The target is Aquaporin Z from Streptococcus, and the sequence used here may be just one domain of it. The binding site is largely helical, with leucines and aromatic side chains lying among glutamates and other polar residues. The binder is a nanobody of 112 residues.

Target sequence: MKEFLMEKIQTSQPYTNAELAWLLENIGHPVPAIRDELVYASFCHIFLEGLVTREQAQSLLQFSQETSPLSLESSTLK

Starting nanobody: EVQLVESGGGLVQAGGSLRLSCVASGIISSNSNLAWYRQPPGNERDWVATIYGVIAGAADSVKGRFTVSRDNAKNTLYLQMNSLEPEDTATYYCWDHHRRIWGQGTLVTVSS

Predicted structure:
Amino acid sequence: MKEFLMEKIQTSQPYTNAELAWLLENIGHPVPAIRDELVYASFCHIFLEGLVTREQAQSLLQFSQETSPLSLESSTLK
Amino acid sequence: EVQLVESGGGLVQAGGSLRLSCVASGIISSNSNLAWYRQPPGNERDWVATIYGVIAGAADSVKGRFTVSRDNAKNTLYLQMNSLEPEDTATYYCWDHHRRIWGQGTLVTVSS
């Protein structure tokens, strides 16, 4: 999954539910290359190019709100 | 307070099936983000499967064999495990992302 998603950032292909689930589980990954260069970069790519369905986007936004911006920031800061 | 209780583990022969349940108790909203993880003997915990809204996925090692589902009315997360292999032997845990709590675990042993 990791190597596949690293290549996918260079495409404009839509993301699957399985790919999004993997990204969600790795938001707080301790390895910076995974957390920042893959996961964060993938979400930036997705939202800039609209590579998800409306329903997927709604689920992602709800996840962000329920996880709390402070909780997400604490996870990424350390 | 919230607790996660896994059940459905046991001994099964290779090629068999099991269904695990994770029941969240206490004061719980239908918004809980629950996931399945597993810890093989002597190894670290690995992600198995997640469902959140329409987003559902499983690790490549179990893709096509394991299916995650959720019953919001019962506040229960399920893991349907088919075509079990000895490598699937592990303690299976439920994880709540919002509260950052683990369940106690349920042991699955797959014999060859």

Every structure and ranking here comes from computer prediction, with nothing measured in a laboratory. Residues are numbered sequentially along each chain, without an antibody numbering scheme.

At the start, the binder's CDR2 loop sets Ile55 against target Leu20, Ala21, Leu24, Ser59 and Leu60, and Tyr52 against target Ser59, Gln62 and Phe63. Binder Tyr37, Thr50 and His97 hydrogen-bond to target Glu25. All changes are made in the binder, and each design builds on the best so far, called the template.

What happens on changing Thr50 to Asn, Val54 to Tyr and Ala56 to Val?

Result: The design ranks lower. In the template, Thr50 bonds to target Glu25, while the backbones of Val54 and Ala56 hold CDR2 to target Asn17, Ser59 and Ala18. The new side chains may disturb these bonds, but the design cannot be placed reliably enough to tell.

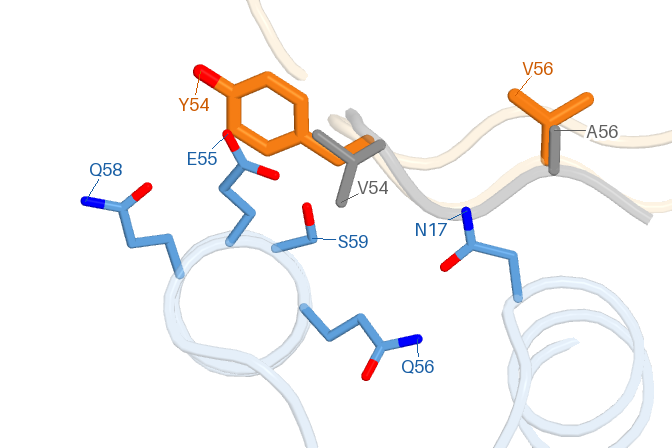
Val54 to Tyr and Ala56 to Val near target Asn17, Glu55 and Ser59, with old side chains gray, new ones orange and target residues blue. In every panel, a dashed line is a polar contact in that particular model; the discussion ignores those that don't recur across predictions.

How about Asn33 to Arg, Ile55 to Met and Gly57 to Ser?

Result: It ranks far lower, and its position on the target is uncertain. Asn33 originally rests on target Phe63, Ile55 sits among the target's leucines, and Gly57 grazes target Ala18 and Ala21. Each replacement is longer, so crowding is one possible cause.

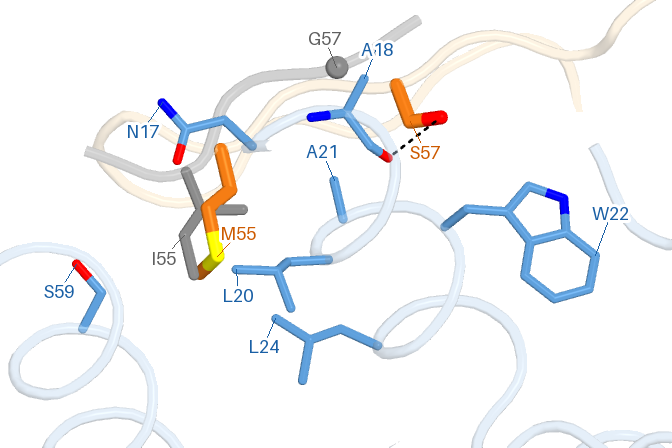
Ile55 to Met and Gly57 to Ser near target Ala18, Leu20, Ala21 and Leu24.

What comes of Thr50 to Arg, Tyr52 to Asn and His97 to Asn?

Result: This combination ranks far lower, with no dependable model of the complex. It replaces Thr50 and His97, both partners of target Glu25, and removes the ring lying on target Phe63. Arginine might seem to suit a glutamate, but opposite charges help only if the geometry fits.

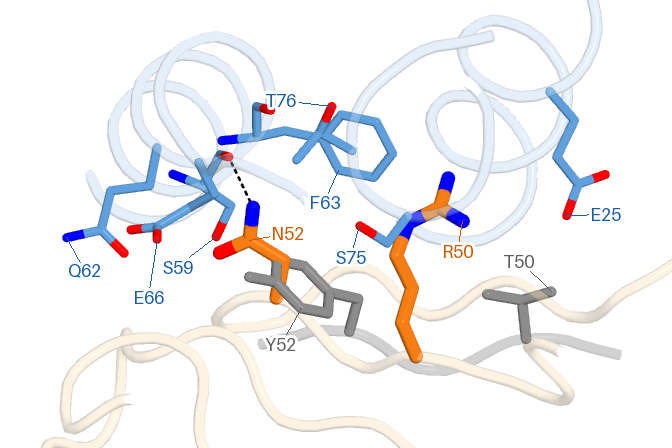
Tyr52 to Asn and Thr50 to Arg near target Glu25, Phe63 and Glu66.

Where do Gly53 to Ala, Val54 to Asn and Gly57 to Arg leave the design?

Result: Far lower in rank, and without a clear placement. The template's Gly53 and Gly57 hardly meet the target, yet glycine permits backbone shapes that other residues resist. Losing them may distort the loop that presents Val54 to target Glu55 and Gln56.

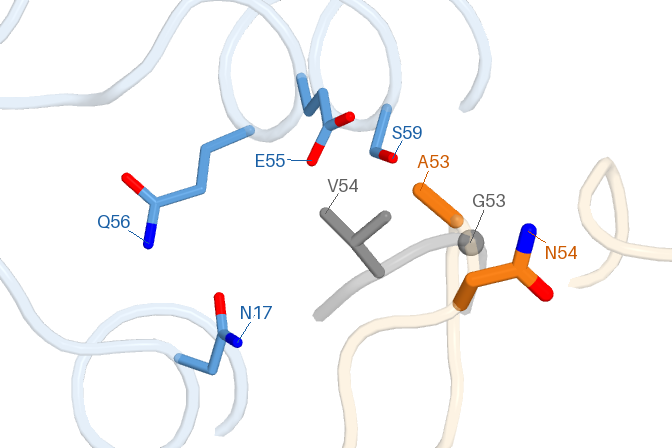
Val54 to Asn and Gly53 to Ala, overlaid on the template's pose near target Glu55, Gln56 and Ser59.

What follows from Asn31 to Ser, Asn33 to Ala and Val54 to Ala?

Result: The design ranks about the same, so the starting nanobody remains the template. Position 31 trades a hydrogen bond with target Gln62 for one with Glu66, and Ala33 still touches target Phe63. Ala54 keeps the backbone bond to target Ser59, though not to Asn17. Elsewhere, added packing may offset lost hydrogen bonds.

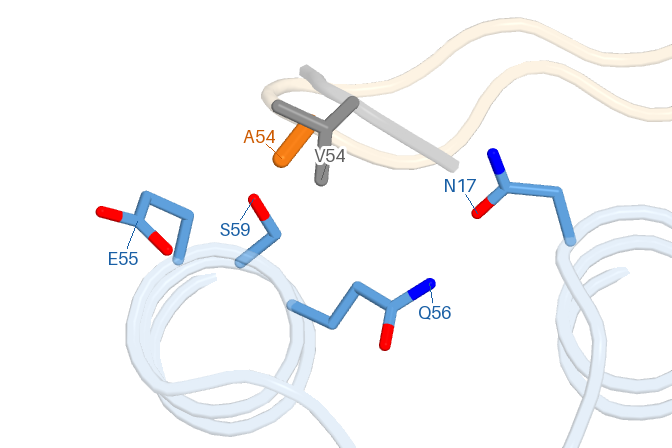
Val54 to Ala beside target Asn17, Glu55, Gln56 and Ser59.

How does the template respond to Asn33 to Glu, Gly53 to Glu and Gly57 to Pro?

Result: The new design ranks far lower, and its contacts cannot be read with confidence. Position 33, formerly against target Phe63, now brings negative charge to an already acidic site, as does position 53. Repulsion is plausible, and proline may also strain CDR2.

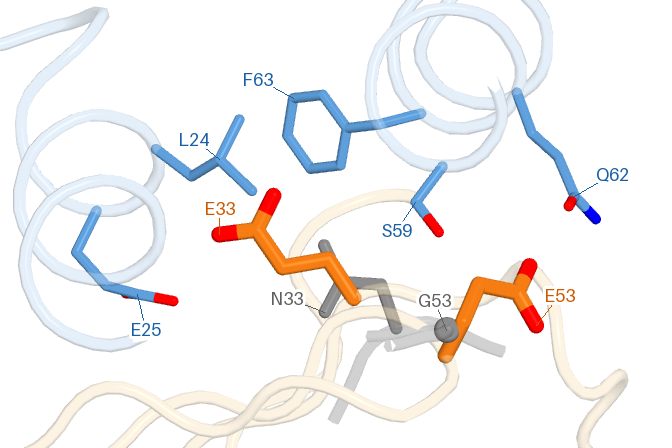
Asn33 to Glu and Gly53 to Glu, overlaid on the template's pose near target Glu25, Ser59 and Phe63.

What about Tyr52 to Asn, Gly57 to Trp and His98 to Arg?

Result: These changes rank far lower and yield no trustworthy arrangement. Tyr52 and His98, both bonded to target Glu66 in the template, are gone, and tryptophan may be too bulky where glycine skims target Ala18 and Ala21.

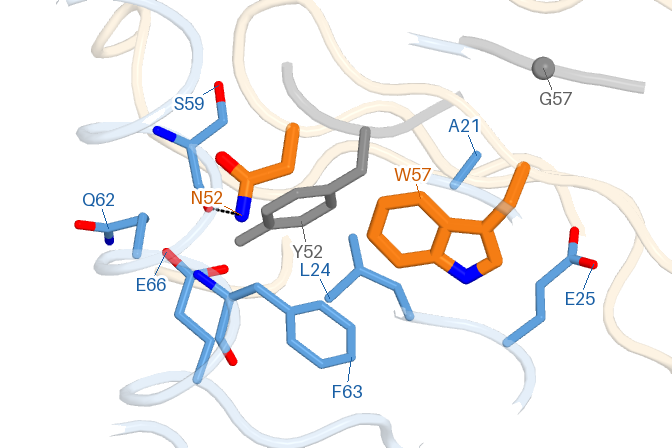
Tyr52 to Asn and Gly57 to Trp near target Ala21, Phe63 and Glu66.

How does a design with Tyr52 to Asn, Gly53 to Asn and Ile55 to Gly fare?

Result: It ranks far lower, with its docking unresolved. The ring on target Phe63 and the side chain among the target's leucines disappear together, probably leaving too little to cover that nonpolar surface.

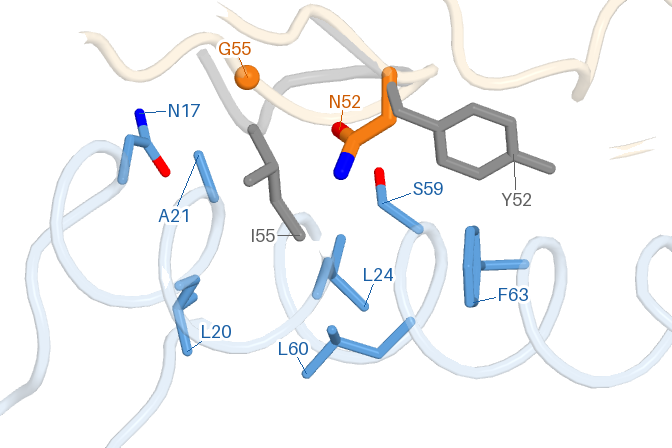
Ile55 to Gly and Tyr52 to Asn, overlaid on the template's pose near target Leu20, Leu24, Leu60 and Phe63.

What is the effect of Asn31 to Tyr, Tyr52 to Phe and Ile55 to Ser?

Result: The design ranks higher and becomes the template. Phe52 gives up tyrosine's bonds to target Gln62, Phe63 and Glu66 but takes over the leucine patch that Ile55 covered, perhaps because a ring without a hydroxyl is easier to bury. Ser55 hydrogen-bonds to target Ser59. Tyr31 lies against target Glu66, where Asn31 bonded to Gln62.

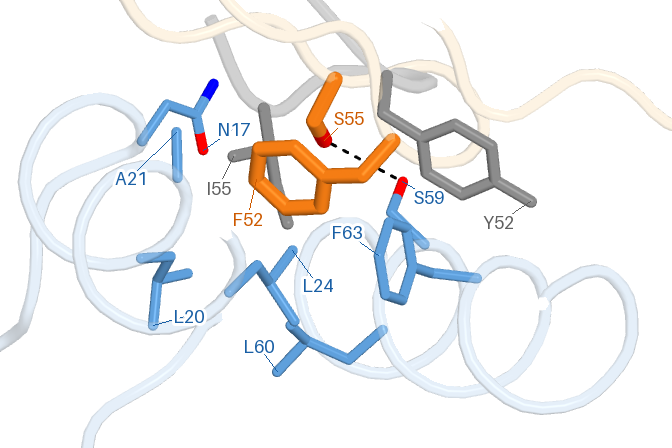
Tyr52 to Phe and Ile55 to Ser among target Leu20, Leu24, Ser59, Leu60 and Phe63.

What do Ala35 to Lys, Ser55 to Arg and Arg100 to Thr bring?

Result: A far lower rank, and no reliable fit to the target. Ala35 and Arg100 only brush it in the template, whereas Ser55 bonds to target Ser59. A long, charged arginine may be hard to accommodate there, as may lysine at 35.

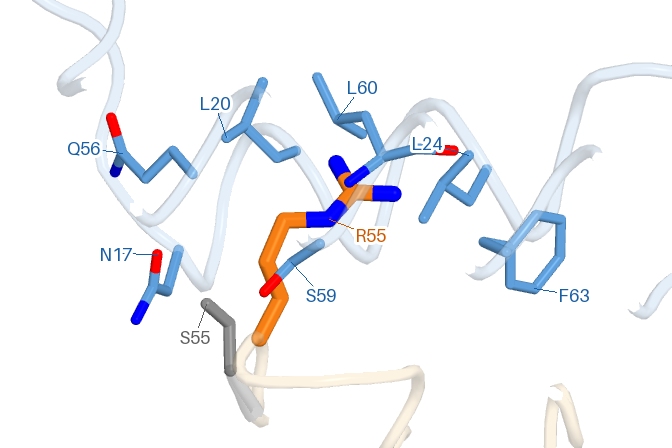
Ser55 to Arg, overlaid on the template's pose near target Leu20, Gln56, Ser59 and Leu60.

What happens with Phe52 to Tyr, Val54 to Ala and Ser55 to Ile?

Result: This design ranks higher and is the new template. Ile55 returns to the target's leucines, Tyr52 again bonds to target Glu66 and the Phe63 backbone, and Ala54 keeps valine's contacts with target Glu55 and Ser59. Covering the patch while making these bonds may explain the gain. Only Tyr31 and Ala54 now differ from the start.

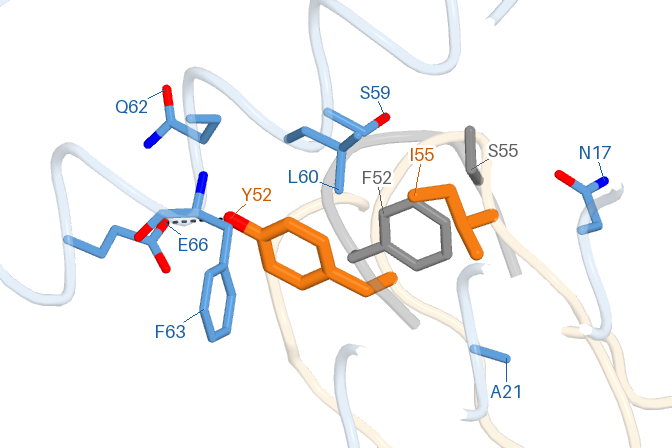
Phe52 to Tyr and Ser55 to Ile near target Ala21, Leu60, Phe63 and Glu66.

How do Ser29 to Thr, Asn33 to Tyr and His97 to Lys turn out?

Result: Together they rank higher, and all three enter the template. Where Asn33 scarcely reached the target, Tyr33 lies against its Leu24, Glu25 and Phe63 and hydrogen-bonds to Glu25. Lys97 rests on target Phe63, giving up histidine's bond to Glu25, and position 29 makes no consistent contact before or after. Tyrosine's ring and hydroxyl seem well matched to this mixed surface, although its effect is not isolated.

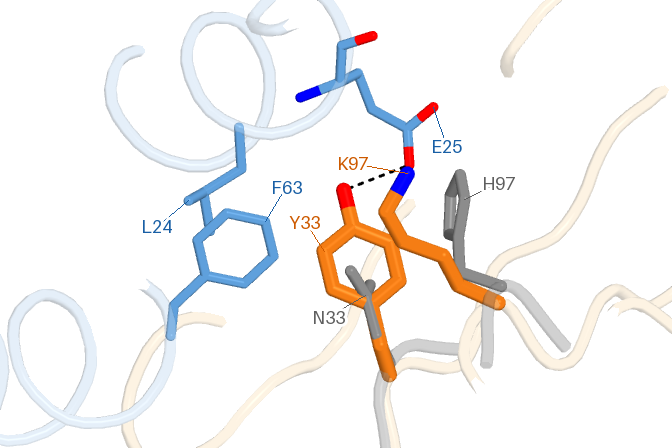
Asn33 to Tyr and His97 to Lys beside target Leu24, Glu25 and Phe63.

What comes of Tyr33 to Leu, Ala54 to Val and Ala56 to Ser?

Result: The design ranks far lower. Leu33 keeps target Phe63 but loses Leu24 and Glu25, and Tyr52 loses its bond to target Glu66. Val54 adds a backbone bond to target Asn17, apparently too little to compensate, while Ser56 stays at the fringe.

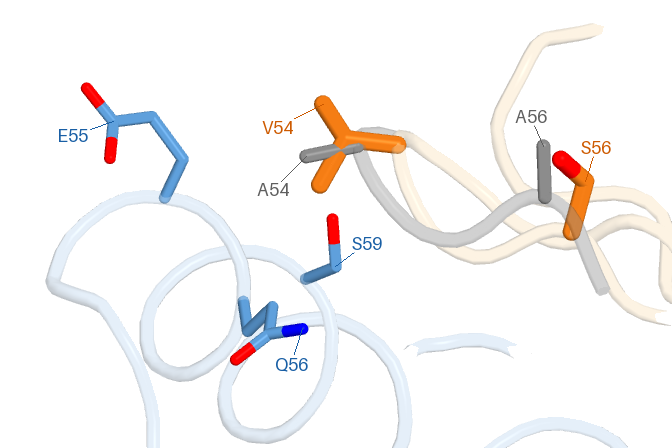
Ala54 to Val and Ala56 to Ser, shown with target Glu55, Gln56 and Ser59.

How about Thr50 to Leu, Tyr52 to Leu and Gly53 to Tyr?

Result: It ranks far lower. Leu50 touches target Ala21 and Leu24 instead of bonding to Glu25, and Tyr33 loses that glutamate too. Leu52 still meets target Phe63 but has no hydroxyl for Glu66. Tyr53 adds packing against target Gln58 and Ser59, which seems a poor trade for those polar contacts.

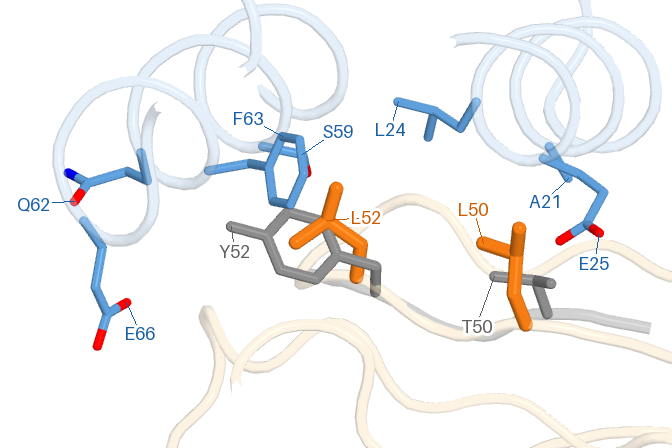
Tyr52 to Leu and Thr50 to Leu near target Leu24, Glu25, Phe63 and Glu66.

Where do Tyr31 to Ser, Tyr33 to Ala and Lys97 to His place the design?

Result: Far lower than the template. Ser31 loses the packing against target Ser59 and Gln62, and Ala33 reaches only target Phe63. His97 regains its bond to target Glu25, which suggests that this bond cannot stand in for the two tyrosines.

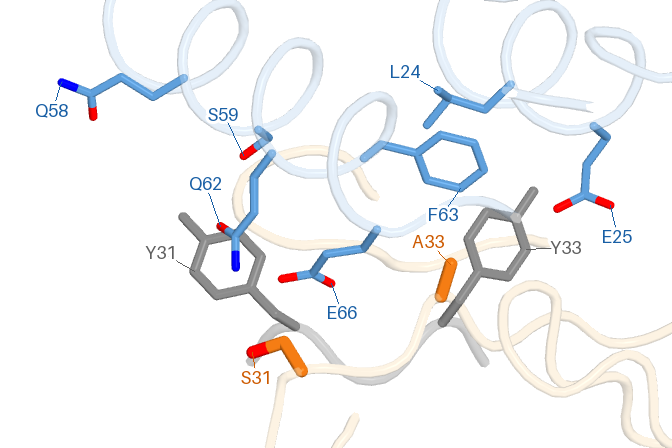
Tyr33 to Ala and Tyr31 to Ser near target Glu25, Ser59, Gln62 and Phe63.

What follows from Tyr33 to Leu, Ala56 to Gly and Arg99 to Asn?

Result: This design ranks far lower. Leu33 retains target Leu24 and Phe63 but not Glu25, while positions 56 and 99 make little or no contact either way. The missing hydroxyl is a likely cause, though Lys97 also shifts from target Phe63 to the Glu25 backbone, and His98 loses its bond to target Glu66.

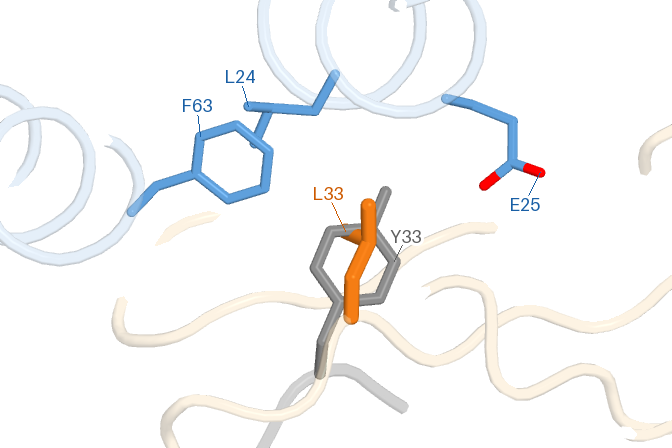
Tyr33 to Leu beside target Leu24, Glu25 and Phe63.

The best design overall carries Ser29 to Thr, Asn31 to Tyr, Asn33 to Tyr, Val54 to Ala and His97 to Lys. It ranks far higher than the start, and its interface is predicted with moderate confidence.

Final nanobody: EVQLVESGGGLVQAGGSLRLSCVASGIITSYSYLAWYRQPPGNERDWVATIYGAIAGAADSVKGRFTVSRDNAKNTLYLQMNSLEPEDTATYYCWDKHRRIWGQGTLVTVSS

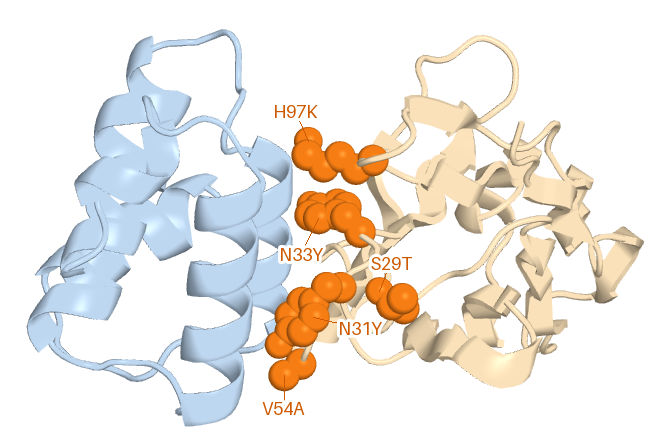
The final complex, with the target pale blue, the binder pale orange and side chains that differ from the start as orange spheres.

The predictions favor a binder that covers the target's nonpolar patch while hydrogen-bonding to the glutamates beside it. Target Leu20, Ala21, Leu24 and Leu60 call for a hydrophobic side chain, supplied by binder Ile55 or, when position 55 is serine, by Phe52. The preferred arrangement pairs Ile55 with tyrosines at 33 and 52, which both touch target Phe63 and bond to Glu25 and Glu66 respectively. Because changes always come in groups, these individual roles are inferences.

Around that core, the hydroxyl-bearing binder residues Tyr37 and Thr50 bond to target Glu25, and His98 to target Glu66. Aromatic Trp47 covers target Ala21 and Trp22, Tyr31 lies on target Ser59 and Gln62, and Lys97 leans on target Phe63. A small alanine suffices at 54, where the backbone makes the bond to target Ser59.

The predictions disfavor designs that strip the nonpolar side chains from both 52 and 55, trade Tyr33 for leucine or alanine, or replace Thr50. Every design that replaces binder Gly53 or Gly57 also ranks far lower, so these glycines are best kept, however little they touch the target.